Interviewer: The target is an acylphosphatase from Lachnospiraceae, with this sequence: MRLGPSSSENSEKGLKMEEHVRYHMIVSGRVQGVGFRYRVSHAANALGLTGWVTNCWNDTVELEVQGPPDVIGQMLDMAARSEAVWIEEIRKTRMELQKESGFHIR

The starting nanobody is: EVQLVESGGGLVQTGDSLRLSCAASGSISSNRVMAWFRQAPGKQRELVARVLADWFINYADFAKVRFTISRDTAKQTVYLQMSSLRPEDTAVYYCAVNRRGQRYWGQGTQVTVSS

Predicted starting complex, target first:
Amino acid sequence: MRLGPSSSENSEKGLKMEEHVRYHMIVSGRVQGVGFRYRVSHAANALGLTGWVTNCWNDTVELEVQGPPDVIGQMLDMAARSEAVWIEEIRKTRMELQKESGFHIR
Amino acid sequence: EVQLVESGGGLVQTGDSLRLSCAASGSISSNRVMAWFRQAPGKQRELVARVLADWFINYADFAKVRFTISRDTAKQTVYLQMSSLRPEDTAVYYCAVNRRGQRYWGQGTQVTVSS
Repeated sequence: MRLGPSSSENSEKGLKMEEHVRYHMIVSGRVQGVGFRYRVSHAANALGLTGWVTNCWNDTVELEVQGPPDVIGQMLDMAARSEAVWIEEIRKTRMELQKESGFHIR
Repeated sequence: EVQLVESGGGLVQTGDSLRLSCAASGSISSNRVMAWFRQAPGKQRELVARVLADWFINYADFAKVRFTISRDTAKQTVYLQMSSLRPEDTAVYYCAVNRRGQRYWGQGTQVTVSS
């Protein structure tokens, strides 16, 4: 949720800024063998998100990520900046928050 | 198998707003990444905005303040709301979707911003 130069807008709803969510995601496209997992892990740790990421046998990437929704969006942006990475689809399911530390490649 | 048709372009003046639409023929799920690109005369096609999921959105730096991308899944349509248009926004605007390792483009819609 990004508004104006400061990313602040949506003042009535945006003031509930610390809401955390946890998503399970399956990411498809050109996402294996192109450094995507490492980019996700690096971005997630830099942004203070928790969870994990792994390659799936069907050429997709699976992850669970927890944190503020807009920060999760930033993680995806950072991971997708490589020309080698080419996201086609993201299937996400909201899930219960979990107590955990850090973001790990499995 | 997927056809994309852009519309809403035109000739406008500096400071005007326009809303571009990209209609998809065929079923495109809300999970599908869709994007707007633009190509100015003599330049390479460049990303304007990308919808990665329902609310996960990327903007190019030039677009962050003045443009808004959105999706209406029921209408199979992606929009680009452009405000405070400038002559440098003059370009053909293309809708794109990535599918099965390929990027598909619409025919484009011309936006011309006069001073």

Designer: Every structure here is computed, and every effect on binding is judged from those models rather than measured.

Interviewer: The first step puts serine in place of the nanobody's Asn58, numbering sequentially along each chain. What happens?

Designer: Predicted affinity is higher, so this becomes the current lead. Asn58, in CDR2, rests against the target's helical Asp77 and hydrogen-bonds to it. Serine keeps that bond with a shorter side chain, which may fit more easily, though the contacts show no clear gain. The backbone of the binder's Gly101 even loses its bond to target Glu88.

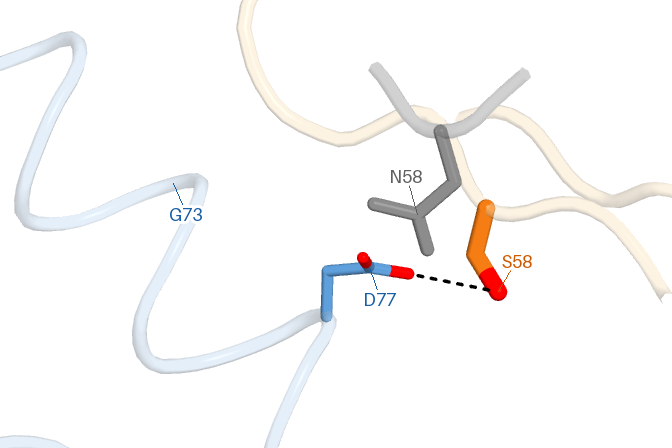
Serine in place of Asn58 near Gly73 and Asp77, with the old side chain gray, the new one orange and target residues blue. Each close-up shows one of several predicted models, with close polar atoms joined by dashes; the text follows the consensus of the predictions, so the two can differ.

Interviewer: What about leucine in place of Phe56, also in CDR2?

Designer: That variant is expected to be a weaker binder, so phenylalanine stays. Its ring lies against the target's Leu76, Ile87 and Ile90, a hydrophobic patch spanning helix and strand. Leucine is also greasy, but smaller and not flat, and may cover the patch less well. The complex cannot be modelled reliably, so its new contacts are unknown.

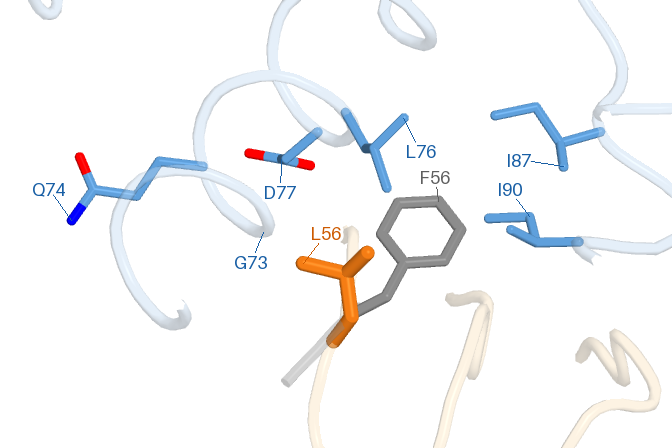
Leucine in place of Phe56, laid onto the earlier design's pose, near Leu76, Asp77, Ile87 and Ile90.

Interviewer: And tryptophan in place of Leu52, in the same loop?

Designer: This raises predicted affinity and is carried forward. Leucine reaches only the target's Ile90, whereas tryptophan also touches Leu76, Asp77, Ala80 and Ile87. The broad ring bridges helix and strand, probably burying more nonpolar surface. The binder's Val33 also gains contact with Ile90, and its Trp55 with Ile72.

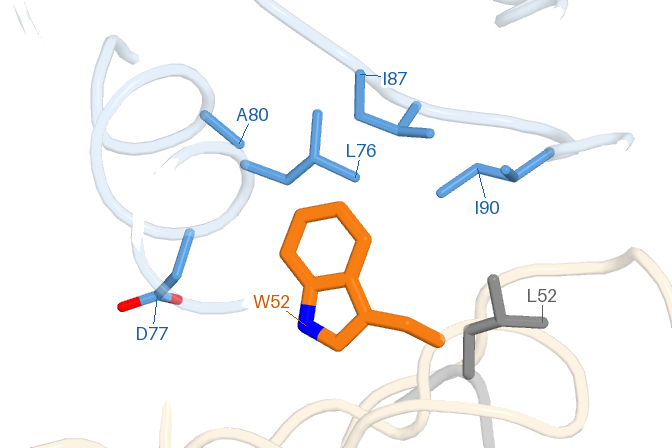
Tryptophan in place of Leu52, among Leu76, Asp77, Ala80, Ile87 and Ile90.

Interviewer: Over in CDR1, how does proline in place of Val33 fare?

Designer: Predicted affinity is lower, and the current lead keeps valine. Val33 nestles against the target's Ile87 and Ile90 while its backbone hydrogen-bonds to that of Glu88. Proline merely grazes this strand, the bond disappears, and the binder's Arg32 loses its salt bridge to target Glu89. Proline has no amide hydrogen and restricts the backbone, which likely spoils the pairing.

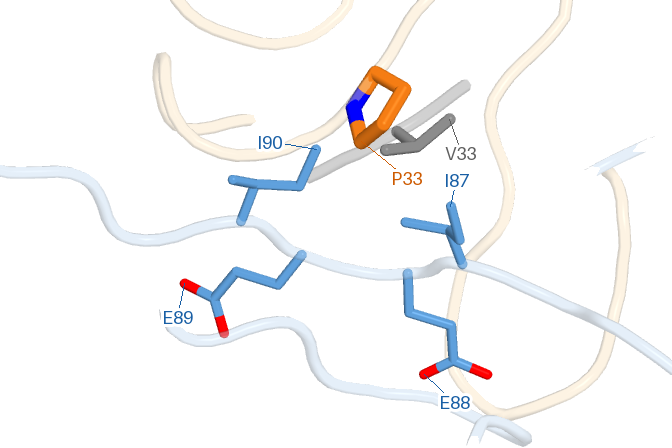
Proline in place of Val33, beside Ile87, Glu88, Glu89 and Ile90.

Interviewer: What does threonine in place of Ile57 do?

Designer: It gives what is expected to be a stronger binder, and the new current lead. Neither residue at this CDR2 position makes lasting contact with the target. Elsewhere, the binder's Val33 gains contact with Glu88 and its Ser29 loses a hydrogen bond to Glu89. These shifts don't explain the result, which may be an indirect effect on the loop.

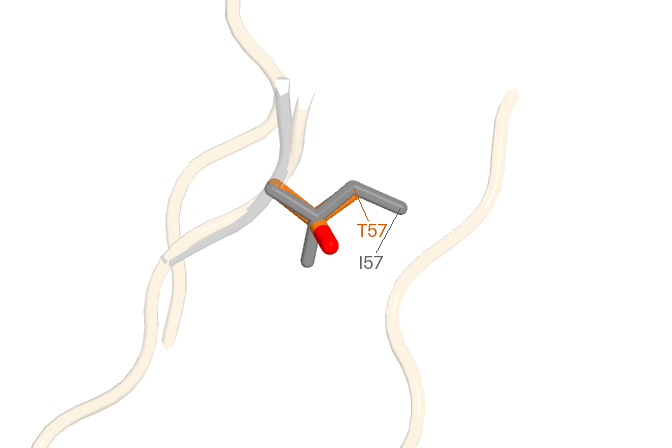
Threonine in place of Ile57, with no target residue close enough to be drawn.

Interviewer: Suppose the binder has leucine in place of Arg50.

Designer: Then predicted affinity is far lower, and the mutation is dropped. Arg50, in CDR2, forms a salt bridge with the target's Asp77 and a hydrogen bond to the backbone of Ala80. Leucine can do neither and has no consistent partner. The binder's Ser58 also loses its bond to Asp77, so the likely cost is leaving that acid without its polar partners.

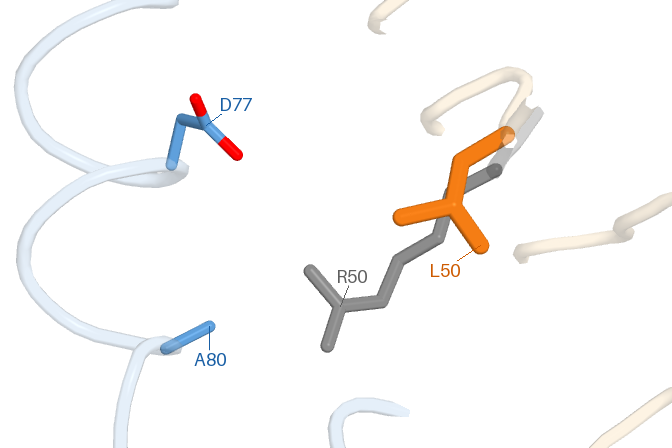
Leucine in place of Arg50, near Asp77 and Ala80.

Interviewer: Back at position 52, what about phenylalanine in place of Trp52?

Designer: Predicted affinity is about the same, and tryptophan stays. Phenylalanine still meets the target's Leu76, Asp77 and Ile90, but no longer Ala80 or Ile87. A new salt bridge from the binder's Asp54 to target Lys92 may help offset that. Either aromatic ring seems to cover enough of the patch.

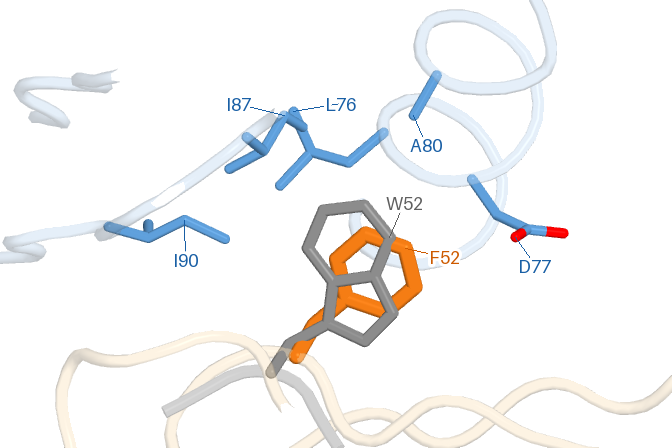
Phenylalanine in place of Trp52, with Leu76, Asp77, Ala80, Ile87 and Ile90.

Interviewer: And glycine in place of Trp52?

Designer: A much weaker binder is expected, so it is discarded. Glycine has no side chain to replace the ring lying across the target's Leu76, Ala80, Ile87 and Ile90, and it may loosen the loop too. The prediction settles on no dependable arrangement, but the series suggests that this position needs bulk.

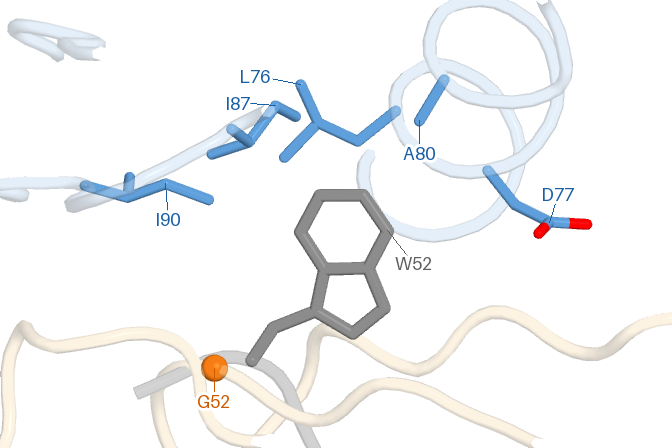
Glycine in place of Trp52, shown with Leu76, Asp77, Ala80, Ile87 and Ile90.

Interviewer: How does lysine in place of the binder's Arg50 compare?

Designer: It lowers predicted affinity, so arginine remains. Lysine keeps the positive charge but only brushes the target's Asp77, with neither the salt bridge nor the bond to Ala80. The binder's Trp52 loses touch with Ala80 as well. Since the penalty is smaller than with leucine, charge probably helps, while arginine's longer reach and forked tip seem to add more.

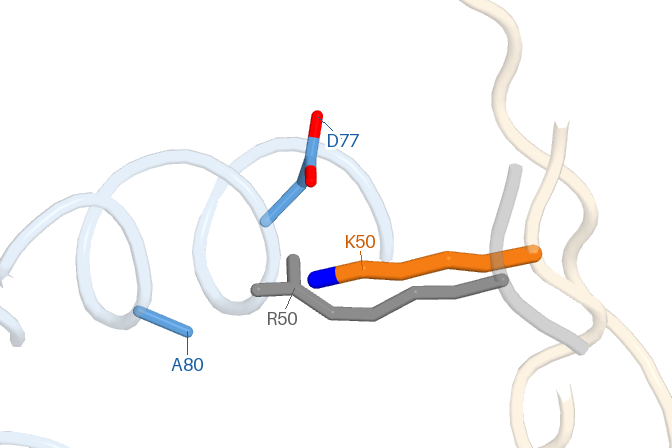
Lysine in place of Arg50, near Asp77 and Ala80.

Interviewer: In CDR3, what comes of arginine in place of Asn98?

Designer: The variant is expected to be a weaker binder and isn't kept. Asn98 touches the target's Glu88 and hydrogen-bonds to the backbone of Ile87. Arginine lies against Trp86 and Glu88, but gives up that bond and forms no salt bridge. The binder's Arg50 also loses its bond to Ala80. A short amide appears better suited to reaching this strand's backbone.

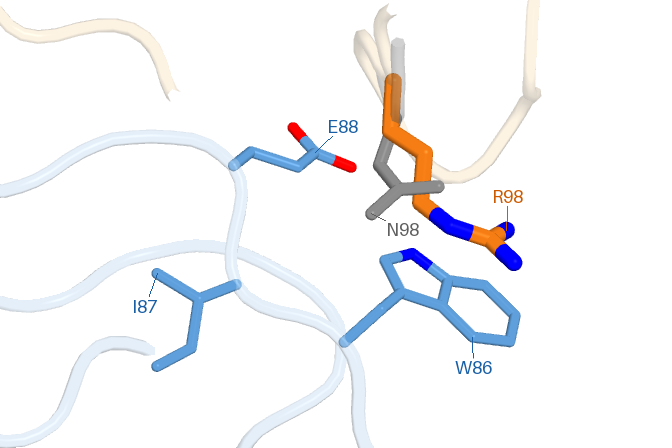
Arginine in place of Asn98, beside Trp86, Ile87 and Glu88.

Interviewer: What about threonine in place of the binder's Phe56?

Designer: Predicted affinity is much lower, and the current lead stands. In that lead the ring sits against the target's Gly73, where the lack of a side chain lets a flat group approach the helix. The threonine variant yields no trustworthy model of the complex. Taken with leucine, it suggests that shrinking this residue hurts, and making it small and polar hurts more.

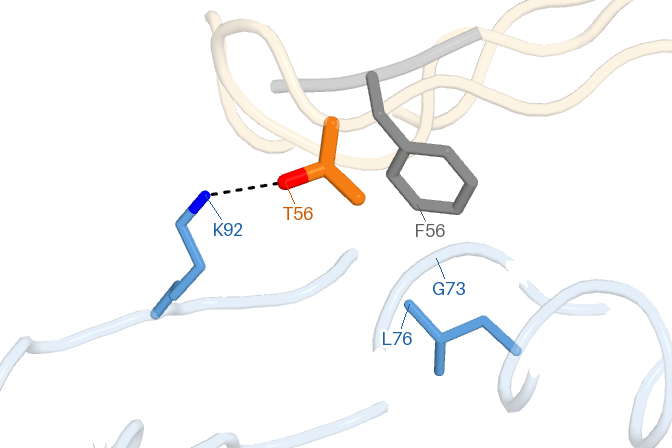
Threonine in place of Phe56, shown with Gly73, Leu76 and Lys92.

Interviewer: Next is tyrosine in place of Ser29, in CDR1.

Designer: Here predicted affinity is lower, so serine is retained. Ser29 just skims the target's Glu89, and tyrosine finds no stable contact, so its ring adds no packing. Elsewhere the binder's Trp55 trades target Tyr23 for Ile90, and its Asn31 gains a hydrogen bond to Glu89. The contacts offer no clear cause for the drop.

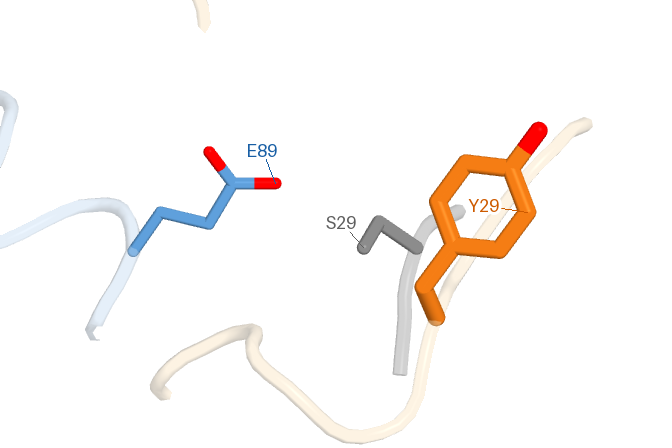
Tyrosine in place of Ser29, near Glu89.

Interviewer: And lysine in place of Asn31, in that same loop?

Designer: Predicted affinity is essentially unchanged, and asparagine stays. Both residues lean on the target's Glu89 and make a backbone-to-backbone hydrogen bond with Ile90. Lysine forms no salt bridge despite the neighbouring acid. This position seems to work mainly through its backbone, which would explain why the swap is tolerated.

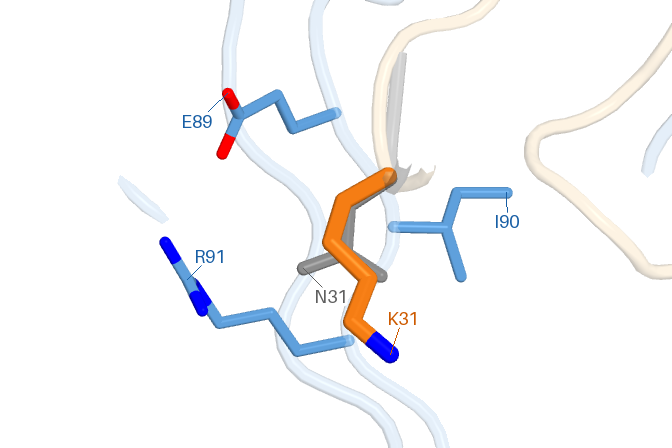
Lysine in place of Asn31, beside Glu89, Ile90 and Arg91.

Interviewer: What happens with asparagine in place of Ser58, restoring the starting residue?

Designer: That design is expected to be a far weaker binder, so serine is kept. Asparagine still touches the target's Asp77 but loses serine's hydrogen bond, and the binder's Arg50 lets go of the Ala80 backbone. Asparagine did bond to Asp77 in the starting design, so its surroundings seem to matter. Perhaps it crowds a site now shared with Trp52.

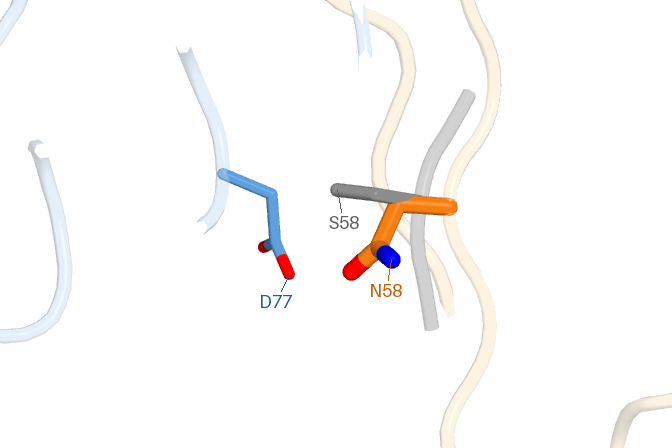
Asparagine in place of Ser58, next to Asp77.

Interviewer: This step combines serine in place of Val33 with leucine in place of Arg50. What is the result?

Designer: Predicted affinity is far lower, and neither mutation is adopted. The pair removes valine's nonpolar contact with the target's Ile87 and Ile90, along with arginine's hold on Asp77 and Ala80. No reliable binding geometry emerges. Leucine at position 50 is already very costly alone, so we can't tell what the serine contributes.

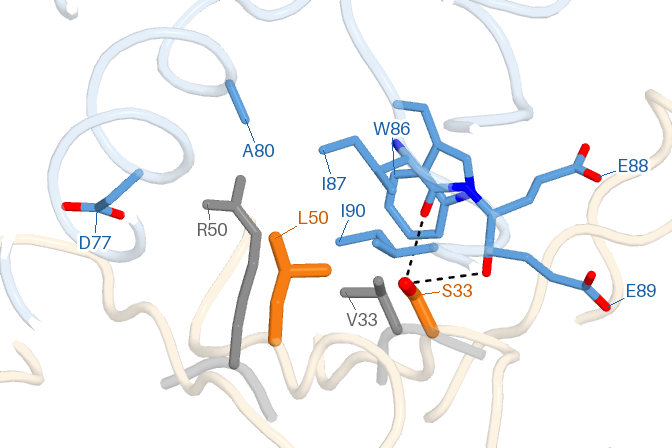
Serine in place of Val33 and leucine in place of Arg50, shown with Asp77, Ala80 and Trp86 through Ile90.

Interviewer: How about methionine in place of Trp55 in CDR2, together with tyrosine in place of Arg99 in CDR3?

Designer: The pair is expected to make a stronger binder, and both join the current lead. Trp55 spreads over the target's Tyr23, Met25, Ile72, Gly73, Leu76 and Lys92, while methionine touches just Tyr23 and Pro69. The binder's Phe56 shifts from Gly73 onto Tyr23 and Met25, and its Asp54 gains a salt bridge to Lys92, though its Arg50 and Ser58 lose their hydrogen bonds to Ala80 and Asp77.

Slim, flexible methionine may make room for its neighbours. Tyr99, like the arginine before it, hardly reaches target Glu88. Still, neither mutation is tested alone, so neither can take the credit.

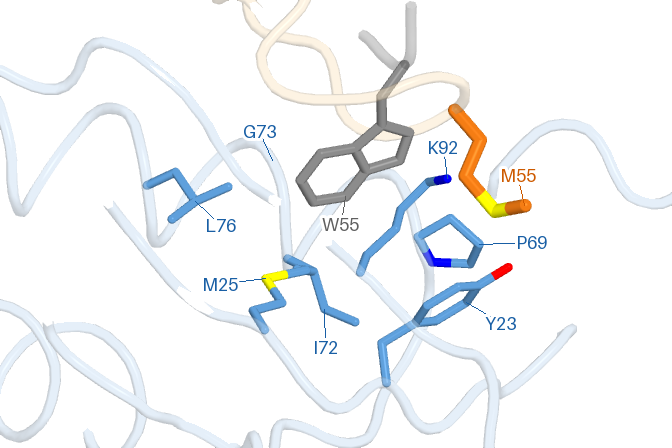
Methionine in place of Trp55, with Tyr23, Met25, Pro69, Ile72, Gly73, Leu76 and Lys92.

Interviewer: And serine in place of Arg32, in CDR1?

Designer: Predicted affinity is higher, and the mutation is kept. Arg32 makes salt bridges with the target's Glu88 and Glu89, which serine scarcely contacts, while the binder's Ser29 regains its hydrogen bond to Glu89. That exchange doesn't fully explain the gain. Exposed salt bridges may be worth little here, given the cost of stripping water from charges and immobilising a long side chain.

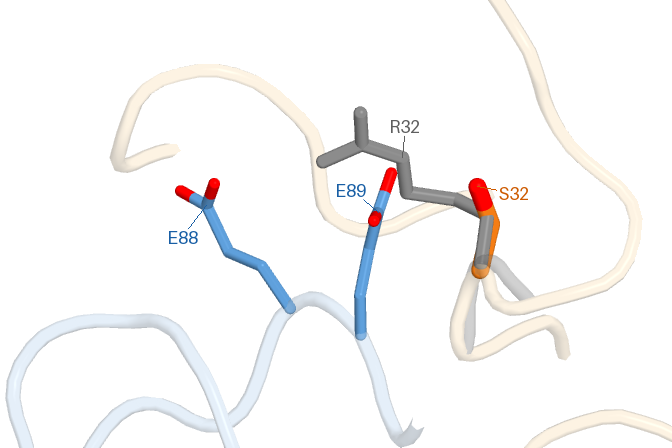
Serine in place of Arg32, near Glu88 and Glu89.

Interviewer: Which design comes out best overall?

Designer: The one carrying Ser32, Trp52, Met55, Thr57, Ser58 and Tyr99. Its interface is modelled with confidence, and it is expected to be a much stronger binder than the starting nanobody.

Its sequence is: EVQLVESGGGLVQTGDSLRLSCAASGSISSNSVMAWFRQAPGKQRELVARVWADMFTSYADFAKVRFTISRDTAKQTVYLQMSSLRPEDTAVYYCAVNYRGQRYWGQGTQVTVSS

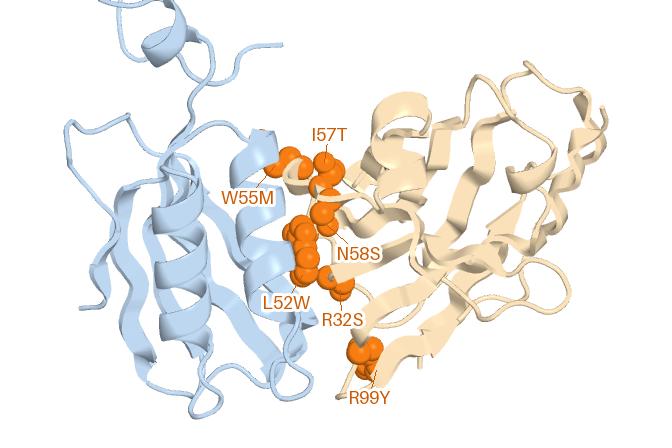
The whole final complex, with the target pale blue, the binder pale orange and side chains that differ from the start as orange spheres.

Interviewer: So what does this target want from a binder?

Designer: The predictions favor aromatic cover for the hydrophobic surface between its helix and strands. That means tryptophan or phenylalanine at binder position 52, over Leu76 and Ile90, and phenylalanine at 56, ending up against Tyr23, Met25 and Ile72. Methionine fits alongside at 55, at least when accompanied by Tyr99.

The target's Asp77 is best served by arginine at 50, with a small serine at 58. Along the strand from Ile87 to Ile90, the models favor backbone pairing through binder positions 31 and 33, with valine at 33 and asparagine at 98. Serine is preferred to arginine at 32, and threonine to isoleucine at 57, for less clear reasons.

The predictions argue against losing the aromatic rings at 52 or 56, replacing Arg50 even with lysine, putting proline at 33, or adding bulk at 29, 58 or 98. Nor do they reward placing a positive charge near Glu88 and Glu89 simply because those residues are acidic.